Antibody Fv mutants against a cytidylate kinase-like protein

The target is a cytidylate kinase-like family protein from Oscillospiraceae: MSHRIITIEREYASGGREIGEMIAERLGIPCYNREILQMASERCNVSMDYLETAEEAAPKSFLYTLMLTSSPTRTIEENLPLSDKVYIIETNIIRELAEKGDCVIVGRCASYILRDLENLFNVFIYADTKSRSERAVQEYHVDERRVEAMLRKIDKRRETFYSINTGGNWYDKDNYHLCLNSGALGLELCADIVVETAKKTIY

The starting Fv, numbered sequentially along its heavy (H:) and light (L:) chains, is: VH: QVQLVQSGAEVKKPGSSVKVSCKASGGTSNKYAVHWVRQAPGQGLEWIGRITTRLGRTNYNQKFKGRATITADKSTSTAYMELSSLRSEDTAVYYCARIASPLFIIFAYWGQGTLVTVSS VL: QIQLTQSPSSLSASVGDRVTITCSASSSIAELYWYQQKPGKAPKAWIYYGSNLESGVPSRFSGSGSGTDYTLTISSLQPEDFATYYCQQDKFHQETFGGGTKVEIK

The predicted pose of the binder on its target:
């Protein structure tokens, strides 16, 4: 039986992660976001010396500290560029989660990584700058003076990560089955729309 | 076990078009995208494009963009590849292919191949 | 679009010989696949992710490499190994194959 996989891409502070968690709760399935990074960390038997070396080679990325994986389905060569090793680790985890059962996956280019799957439902969550700024300040405790720069920085990082790994445009509506404005609709309605659509279009 | 069964051999004149079908059957027949690959006599493998039926997304090798059209009929589990403005160099065996599992993103299932001969 | 160059285009070797086939990418790739094809047959999946053998592939086959340079090695060539071997990559929604390496016995 094919597993139902819902992917969420989202602008920073649009509530996409929260919507993903709501969808998962309502369907009785797991939601993966930070858990993917944690699983990558757990797969590596990484010494403190190795972690420090990897951080220096790939500044400001915890994913580089988790380069080594002993996945039974993959071999990672020491000569690969650091970002390619991180990509391999995350793709392994995402593919294993999709094989394991129904789930919601937030970010990580999951829609691209799982692109050959037919029972895949790809969602993009966006919102106006004002709504996103308010959530970032009030809920994520981002400095009010820096919030608009933070929105641009993180969205640009997500766009760049997507482009480097997929060759596509993160914002292209044609990548998604459903694009929802959480600023206009609210998080609850966005989650309801995704759940009801998924129930009618995937098994 | 998934089986990919293709339409029969075709003989075409230059300037015409051909439409090859690939019907999937078996346990996971509707789970994964269908890819099209061709092989001219004595030549290597050449990827044409792919389709997922659910999103309706296609991706094409740039060489074939404008001439190849890949479609699918979800109700019959059948994919189609149409190649227009045929030339003699389009003579090839055309294969459909797909993966077996998200864990192994290598083409594990191949159709039997469809010979398309373009001659005047 | 990433080009894959296989070398050599053909080779002849005796049973028991060690055979090495190379595949070079025009830019760095993360995932490389190998296929075996016998005359008149569809290709068979052989090695995935550069080094992992498909089910039923004999242990005399191995794959290695990273970035732009990959190899397929047969440690002791057997009569059933004569075939054409293709490498493939799938980066950026663009699948490309190498030109193939024909392995002939004797």
């Amino acid at each position: 039986m094919s597993h139902r996989i819902i992917t969420i891409e989202r602008e920073y502070a649009s509530g996409g992660r929260e919507i993903g968690e709501m969808i998962a709760e309502r369907l009785g399935i797991p939601c993966y976001n930070r858990e993917i990074l944690q699983m990558a960390s757990e797969r590596c038997n990484v010494s403190m010396d190795y972690l420090e070396t990897a951080e220096e080679a790939a500044p400001k990325s915890f994913l580089y500290t988790l380069m080594l994986t002993s996945s039974p389905t993959r071999t990672i060569e020491e000569n690969l560029p650091l970002s390619d090793k991180v990509y391999i680790i995350e793709t392994n985890i995402i593919r294993e989660l999709a094989e394991k059962g129904d789930c919601v996956i937030v970010g990580r280019c999951a829609s691209y990584i799982l692109r050959d799957l037919e029972n895949l439902f790809n969602v993009f969550i966006y919102a106006d700058t004002k709504s996103r700024s308010e959530r970032a300040v009030q809920e994520y405790h981002v400095d009010e003076r820096r919030v608009e720069a933070m929105l641009r920085k993180i969205d640009k990082r997500r766009e760049t990560f997507y482009s480097i790994n997929t060759g596509g445009n993160w914002y292209d509506k044609d990548n998604y089955h459903l694009c929802l404005n959480s600023g206009a609709l609210g998080l609850e309605l966005c989650a309801d729309i995704v759940v009801e659509t998924a129930k009618k279009t995937i098994y | 076990q998934v089986q990919l069964v293709q339409s029969g051999a075709e003989v075409k004149k230059p300037g015409s078009s051909v439409k090859v079908s690939c019907k999937a059957s078996g346990g996971t027949s509707n789970k994964y995208a269908v890819h099209w690959v061709r092989q001219a006599p004595g030549q290597g493998l050449e990827w044409i494009g792919r389709i997922t039926t659910r999103l309706g997304r296609t991706n094409y090798n740039q060489k074939f963009k404008g001439r190849a059209t890949i479609t699918a009929d979800k109700s019959t589990s059948t994919a189609y590849m149409e190649l227009s403005s045929l030339r003699s160099e389009d003579t090839a065996v055309y294969y459909c292919a797909r993966i077996a599992s998200p864990l192994f993103i290598i083409f594990a299932y191949w159709g039997q191949g469809t010979l398309v001969t373009v001659s005047s | 679009q990433i080009q894959l160059t296989q070398s050599p285009s053909s080779l002849s070797a005796s049973v028991g010989d060690r055979v090495t086939i190379t595949c070079s990418a025009s830019s760095s790739i993360a995932e490389l696949y190998w296929y075996q094809q016998k005359p008149g047959k569809a290709p068979k999946a052989w090695i995935y992710y550069g080094s992992n053998l498909e089910s039923g592939v004999p242990s005399r086959f191995s794959g290695s490499g990273s970035g732009t340079d990959y190899t397929l090695t047969i440690s002791s060539l057997q009569p059933e190994d004569f075939a054409t071997y293709y490498c493939q990559q799938d980066k950026f929604h663009q699948e490309t194959f190498g030109g193939g390496t024909k392995v002939e016995i004797k």

All structures and effects on binding described here come from computation, with none measured in an experiment.

The first mutant combines H:Ile51 to Asn with H:Ile105 to Asp and is predicted to bind far worse than the starting sequence. In the parent, H:Ile51 in CDR-H2 only grazes target Glu118, while H:Ile105 in CDR-H3 rests against target Arg95. An aspartate might seem a natural partner for that arginine, but the mutant cannot be placed reliably on the target. Losing either hydrophobic side chain could be responsible.

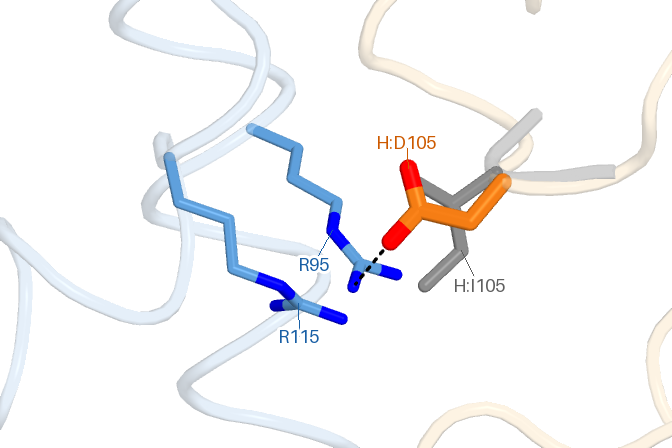
H:Ile105 to Asp near target Arg95 and Arg115, with the old side chain gray, the new one orange and target residues blue. These views use one predicted model apiece and draw its polar contacts as dashes; the text goes by what most predictions agree on, which may be fewer bonds.

Changing H:Arg50 to Asp is predicted to diminish binding. This CDR-H2 arginine forms a salt bridge with target Asp116 and a hydrogen bond to the backbone of target Arg115. Aspartate keeps neither, and probably brings an unwelcome negative charge near the target's own. New hydrogen bonds from H:Arg54 to target Asn119 and from the L:His93 backbone to target Tyr112 do not make up the loss.

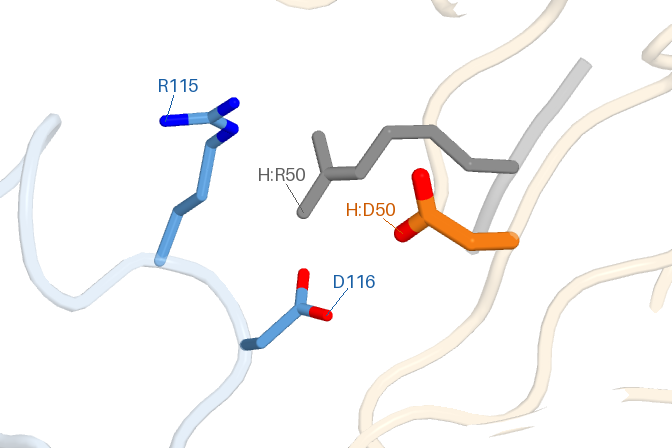
H:Arg50 to Asp, with target Arg115 and Asp116.

H:Asn30 to Asp is predicted to be neutral. Both side chains at this CDR-H1 position only brush target Glu118, although the Fv shifts on the target. The contact seems too marginal for the added charge to matter, and the parent sequence stays as it is.

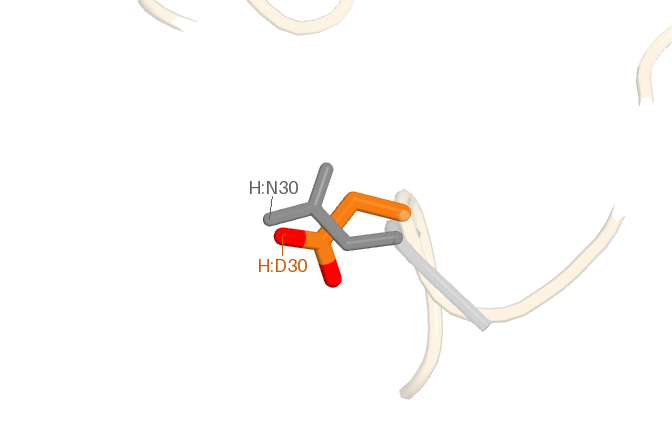
H:Asn30 to Asp, with no target residue close enough to draw.

Replacing H:Leu55 with Ile is predicted to leave binding about the same. Either isomer lies against target His177 from CDR-H2, suggesting that moving a branch on the side chain offers little. Elsewhere, the L:His93 backbone gains a hydrogen bond to target Tyr112, while H:Arg54 comes close to the like charge of target Arg4. The mutation is not kept.

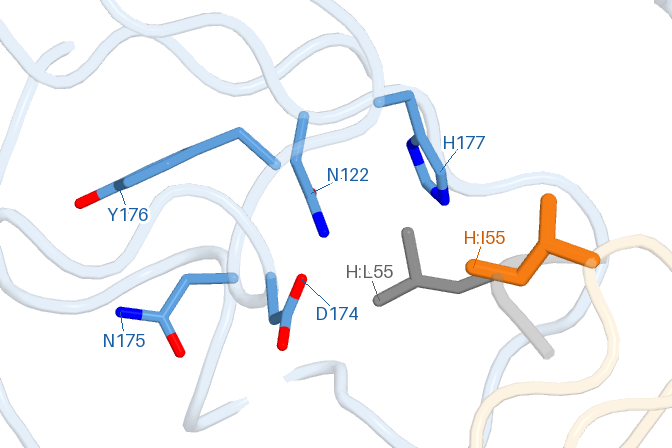
H:Leu55 to Ile among target Asn122, Asp174, Asn175, Tyr176 and His177.

The mutation H:Tyr32 to Asn is predicted to be strongly deleterious. The parent's CDR-H1 tyrosine sits against target Asp116 and Leu117, whereas the mutant has no dependable bound arrangement. A small polar amide probably cannot cover this stretch of target loop as an aromatic ring does.

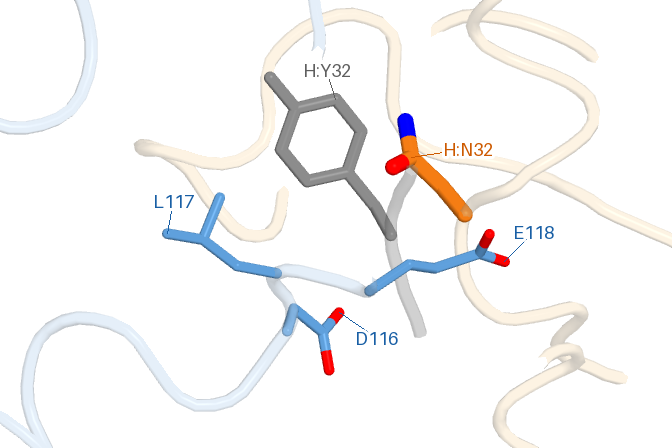
H:Tyr32 to Asn beside target Asp116, Leu117 and Glu118.

In CDR-L2, L:Asn52 to Trp is predicted to destabilize the complex greatly. The asparagine makes only glancing contact with target Thr73, and with tryptophan the position of the Fv becomes uncertain. So faint an original contact does not explain so large a loss.

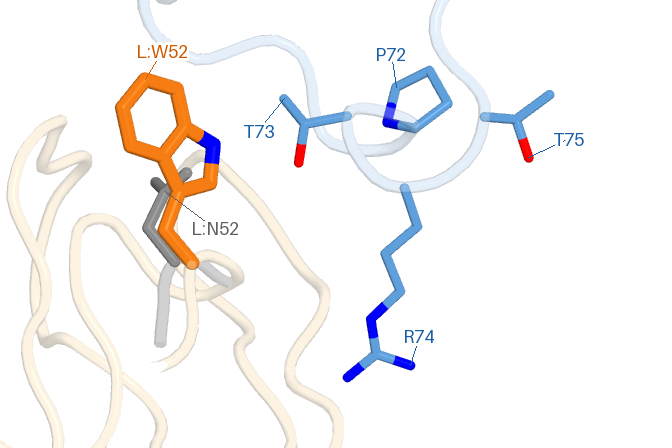
L:Asn52 to Trp, with target Pro72, Thr73, Arg74 and Thr75.

With H:His35 changed to Phe, the Fv is predicted to bind much worse. The CDR-H1 histidine hydrogen-bonds to target Asp116, and no reliable complex emerges for the mutant. Phenylalanine keeps a ring but has no side-chain donor, so it would likely leave the carboxylate facing a nonpolar surface.

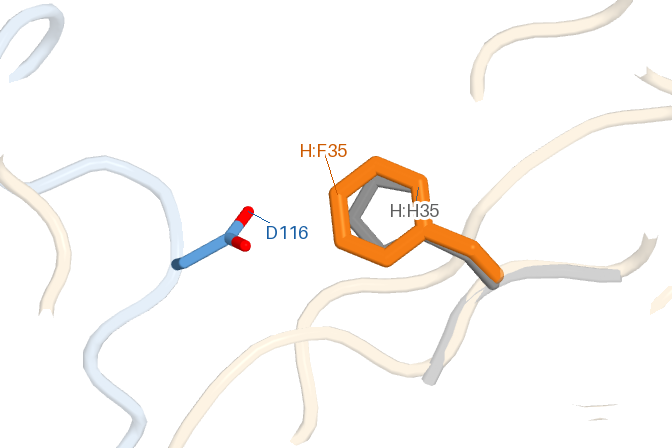
H:His35 to Phe, laid onto the parent's pose beside target Asp116.

Together, H:Ser101 to Arg and L:Asn52 to Gln are predicted to diminish binding sharply. The original residues lie at the fringe of the interface, just reaching target Glu99 and Thr73 respectively. Arginine could in principle pair with the glutamate, but the mutant's placement is too uncertain to show it. Both mutations lengthen a side chain, and their effects cannot be separated.

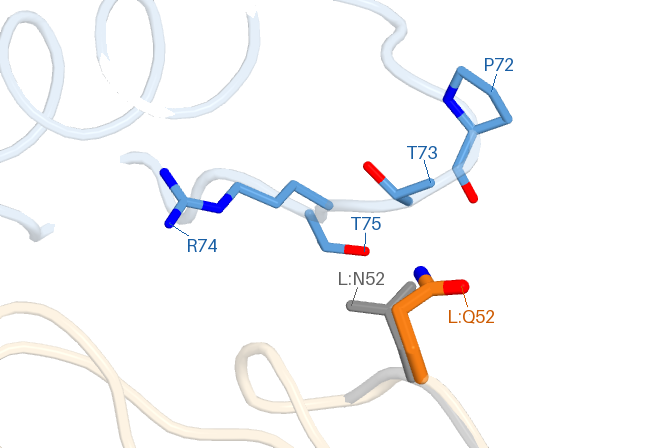
L:Asn52 to Gln, laid onto the parent's pose near target Pro72 through Thr75.

H:Leu55 to Phe is predicted to boost binding greatly. Where leucine meets only target His177, phenylalanine also reaches target Phe121, Thr201 and Ile202. The larger, flat ring appears to fill a mostly hydrophobic patch that neither leucine nor isoleucine spans. The Fv shifts, bringing H:Lys31 against target Met1 and giving H:Arg54 a hydrogen bond to target Asn119, while H:Arg54 and H:Arg57 lose their packing against target Glu118 and Asp174 respectively. This mutant becomes the parent sequence.

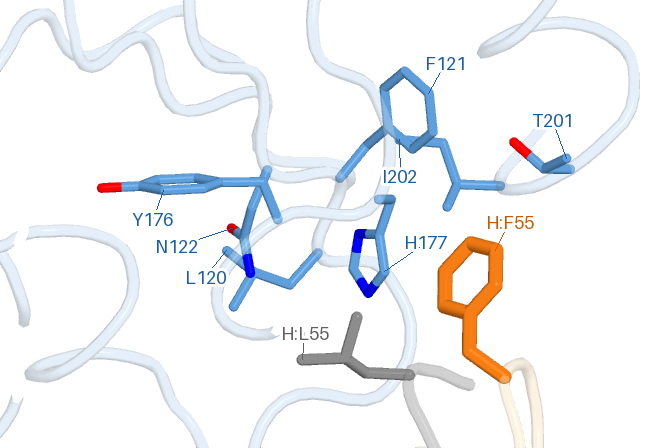
H:Leu55 to Phe among target residues including Phe121, His177, Thr201 and Ile202.

The pairing of H:Lys31 to Arg with H:Phe104 to Thr is predicted to be beneficial. Like the lysine, H:Arg31 lies against target Met1 and Ser2 and shares a backbone-to-backbone hydrogen bond with target Glu118. Neither H:Phe104 nor H:Thr104 in CDR-H3 has a lasting contact with the target. The contacts therefore reveal neither the cause of the gain nor which mutation supplies it. Both are carried into the parent sequence.

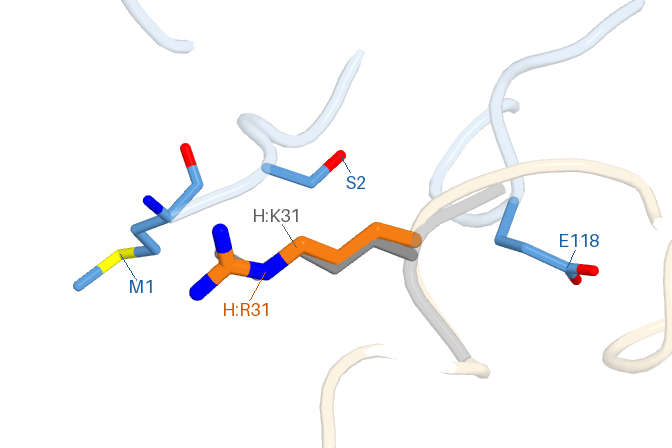
H:Lys31 to Arg, with target Met1, Ser2 and Glu118.

A mutant carrying H:Arg50 to Trp and H:Arg57 to His is predicted to destabilize the complex severely. In the parent, H:Arg50 engages target Asp116 and the backbone of target Arg115, while H:Arg57 hydrogen-bonds to the backbone of target Asp174 and Tyr176. The mutant yields no trustworthy binding geometry. Losing the salt bridge plausibly contributes, as with H:Asp50, but the bulk of tryptophan or the shorter reach of histidine may also count.

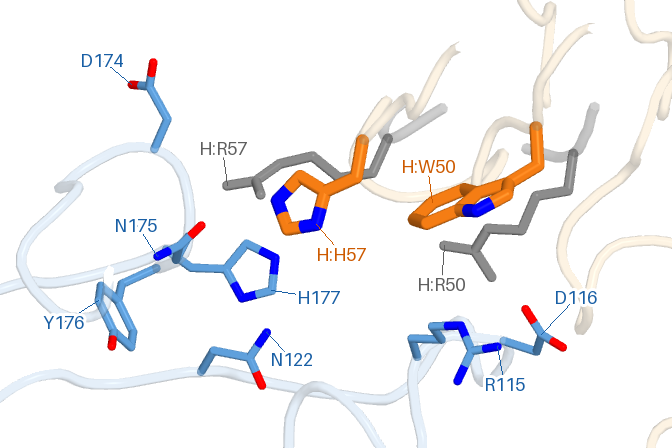
H:Arg50 to Trp and H:Arg57 to His, with target residues including Arg115, Asp116, Asp174 and Tyr176.

Combining H:Ile99 to Tyr with L:Ile29 to His is predicted to be highly deleterious. H:Ile99 in CDR-H3 presses against target Asp116, L:Ile29 in CDR-L1 has no consistent target contact, and the mutant's binding mode is unresolved. Tyrosine might crowd the aspartate's other partners, or histidine might disturb its own loop, but neither mutation is tested alone.

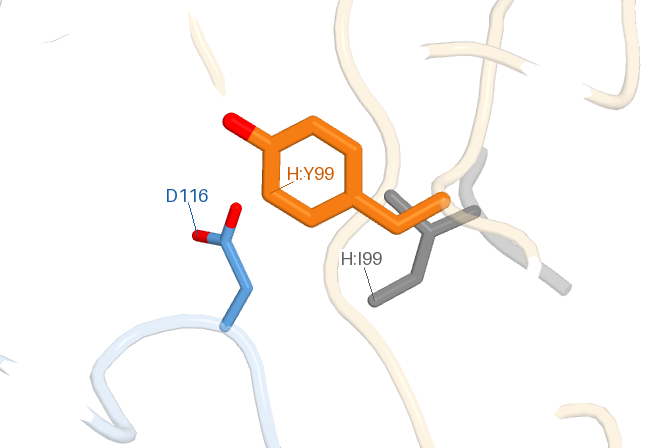
H:Ile99 to Tyr beside target Asp116.

For H:Thr53 to Arg, the predicted effect is neutral. This CDR-H2 threonine hydrogen-bonds to target Glu118 through both backbone and side chain. Arginine retains the backbone bond and replaces the other with a salt bridge, while L:Ala30 loses touch with target Ile88. Exchanging one polar interaction for another seems to bring no net gain, so threonine stays.

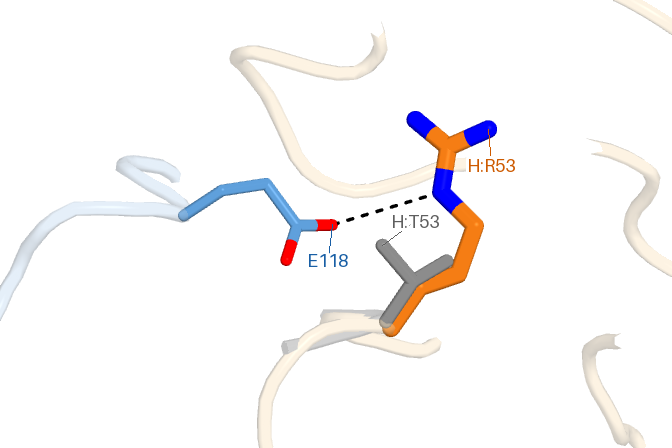
H:Thr53 to Arg beside target Glu118.

L:Ser51 to Gly is predicted to make little difference to binding. The CDR-L2 serine only skims target Thr75 in the current parent, and glycine gives up that contact. L:Tyr49 also loses its hydrogen bond to target Arg95. Neither interaction appears decisive here, and the parent sequence is unchanged.

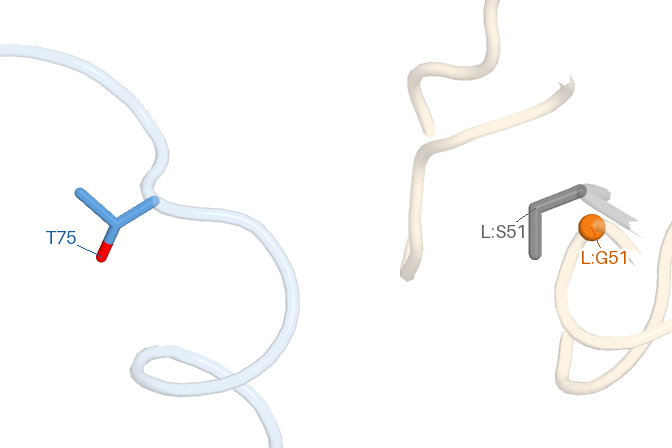
L:Ser51 to Gly near target Thr75.

The mutant with H:Tyr32 to Phe and H:Thr53 to Pro is predicted to bind worse. Phenylalanine preserves the ring's contact with target Leu117. Proline, which has neither a backbone NH nor a hydroxyl, touches target Glu118 but loses threonine's hydrogen bonds to it. H:Arg54 gains packing against that glutamate, and H:Arg57 loses its bond to the backbone of target Tyr176. The missing hydrogen bonds are a likely cause, though a cost from removing the tyrosine hydroxyl cannot be excluded.

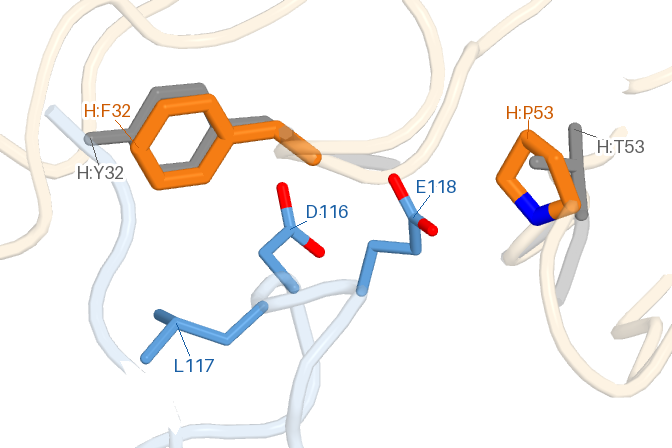
H:Tyr32 to Phe and H:Thr53 to Pro, with target Asp116, Leu117 and Glu118.

Mutating L:Glu95 to Arg is predicted to stabilize the complex. The CDR-L3 glutamate has no persistent target contact, whereas arginine forms a salt bridge with target Asp116. The charge reversal probably helps by giving that aspartate another positive partner alongside H:Arg50. H:Pro102 also gains contact with target Leu117, while H:Ile105 leaves target Arg95 and L:Asp90 loses its backbone hydrogen bond to target Arg115. The mutation is kept.

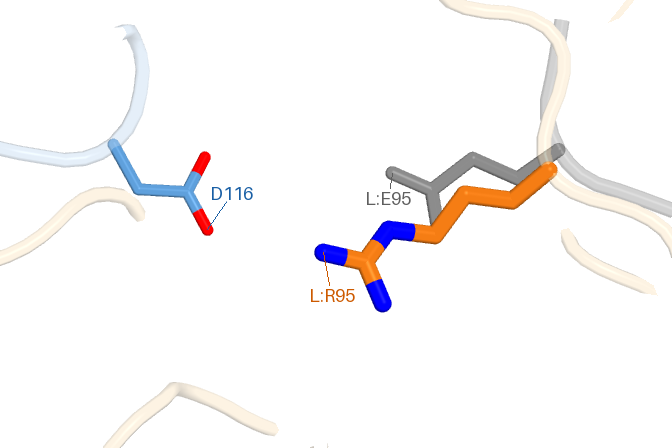
L:Glu95 to Arg beside target Asp116.

The best design of the series carries H:Lys31 to Arg, H:Leu55 to Phe, H:Phe104 to Thr and L:Glu95 to Arg. It is predicted to bind far better than the start, with a confidently modelled interface. Its sequence is: VH: QVQLVQSGAEVKKPGSSVKVSCKASGGTSNRYAVHWVRQAPGQGLEWIGRITTRFGRTNYNQKFKGRATITADKSTSTAYMELSSLRSEDTAVYYCARIASPLTIIFAYWGQGTLVTVSS VL: QIQLTQSPSSLSASVGDRVTITCSASSSIAELYWYQQKPGKAPKAWIYYGSNLESGVPSRFSGSGSGTDYTLTISSLQPEDFATYYCQQDKFHQRTFGGGTKVEIK

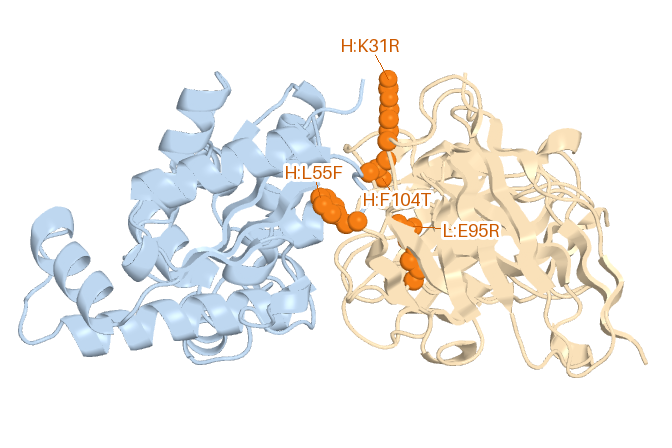
The final complex, with the target pale blue, the Fv pale orange and side chains that differ from the start as orange spheres.

The predictions favor a binder built around the target loop from Arg115 to Glu118. Target Asp116 is best served by positive charges and hydrogen-bond donors, here H:Arg50, L:Arg95 and H:His35, with H:Ala33 bonding to its backbone and H:Ile99 alongside. On either side, acidic L:Asp90 pairs with target Arg115, aromatic H:Tyr32 covers target Leu117, and H:Thr53 hydrogen-bonds to target Glu118, a role arginine fills about equally well. Beyond this loop, the clearest preference is for the aromatic ring of H:Phe55 against target Phe121, His177, Thr201 and Ile202. H:Arg31 and H:Thr104 are supported only as a pair.

The predictions disfavor an acid in place of H:Arg50, a nonpolar ring in place of H:His35, a small polar residue in place of H:Tyr32 and tryptophan in place of L:Asn52. Proline for H:Thr53 and the other mutations in the deleterious pairs are suspect, though their individual costs are unknown.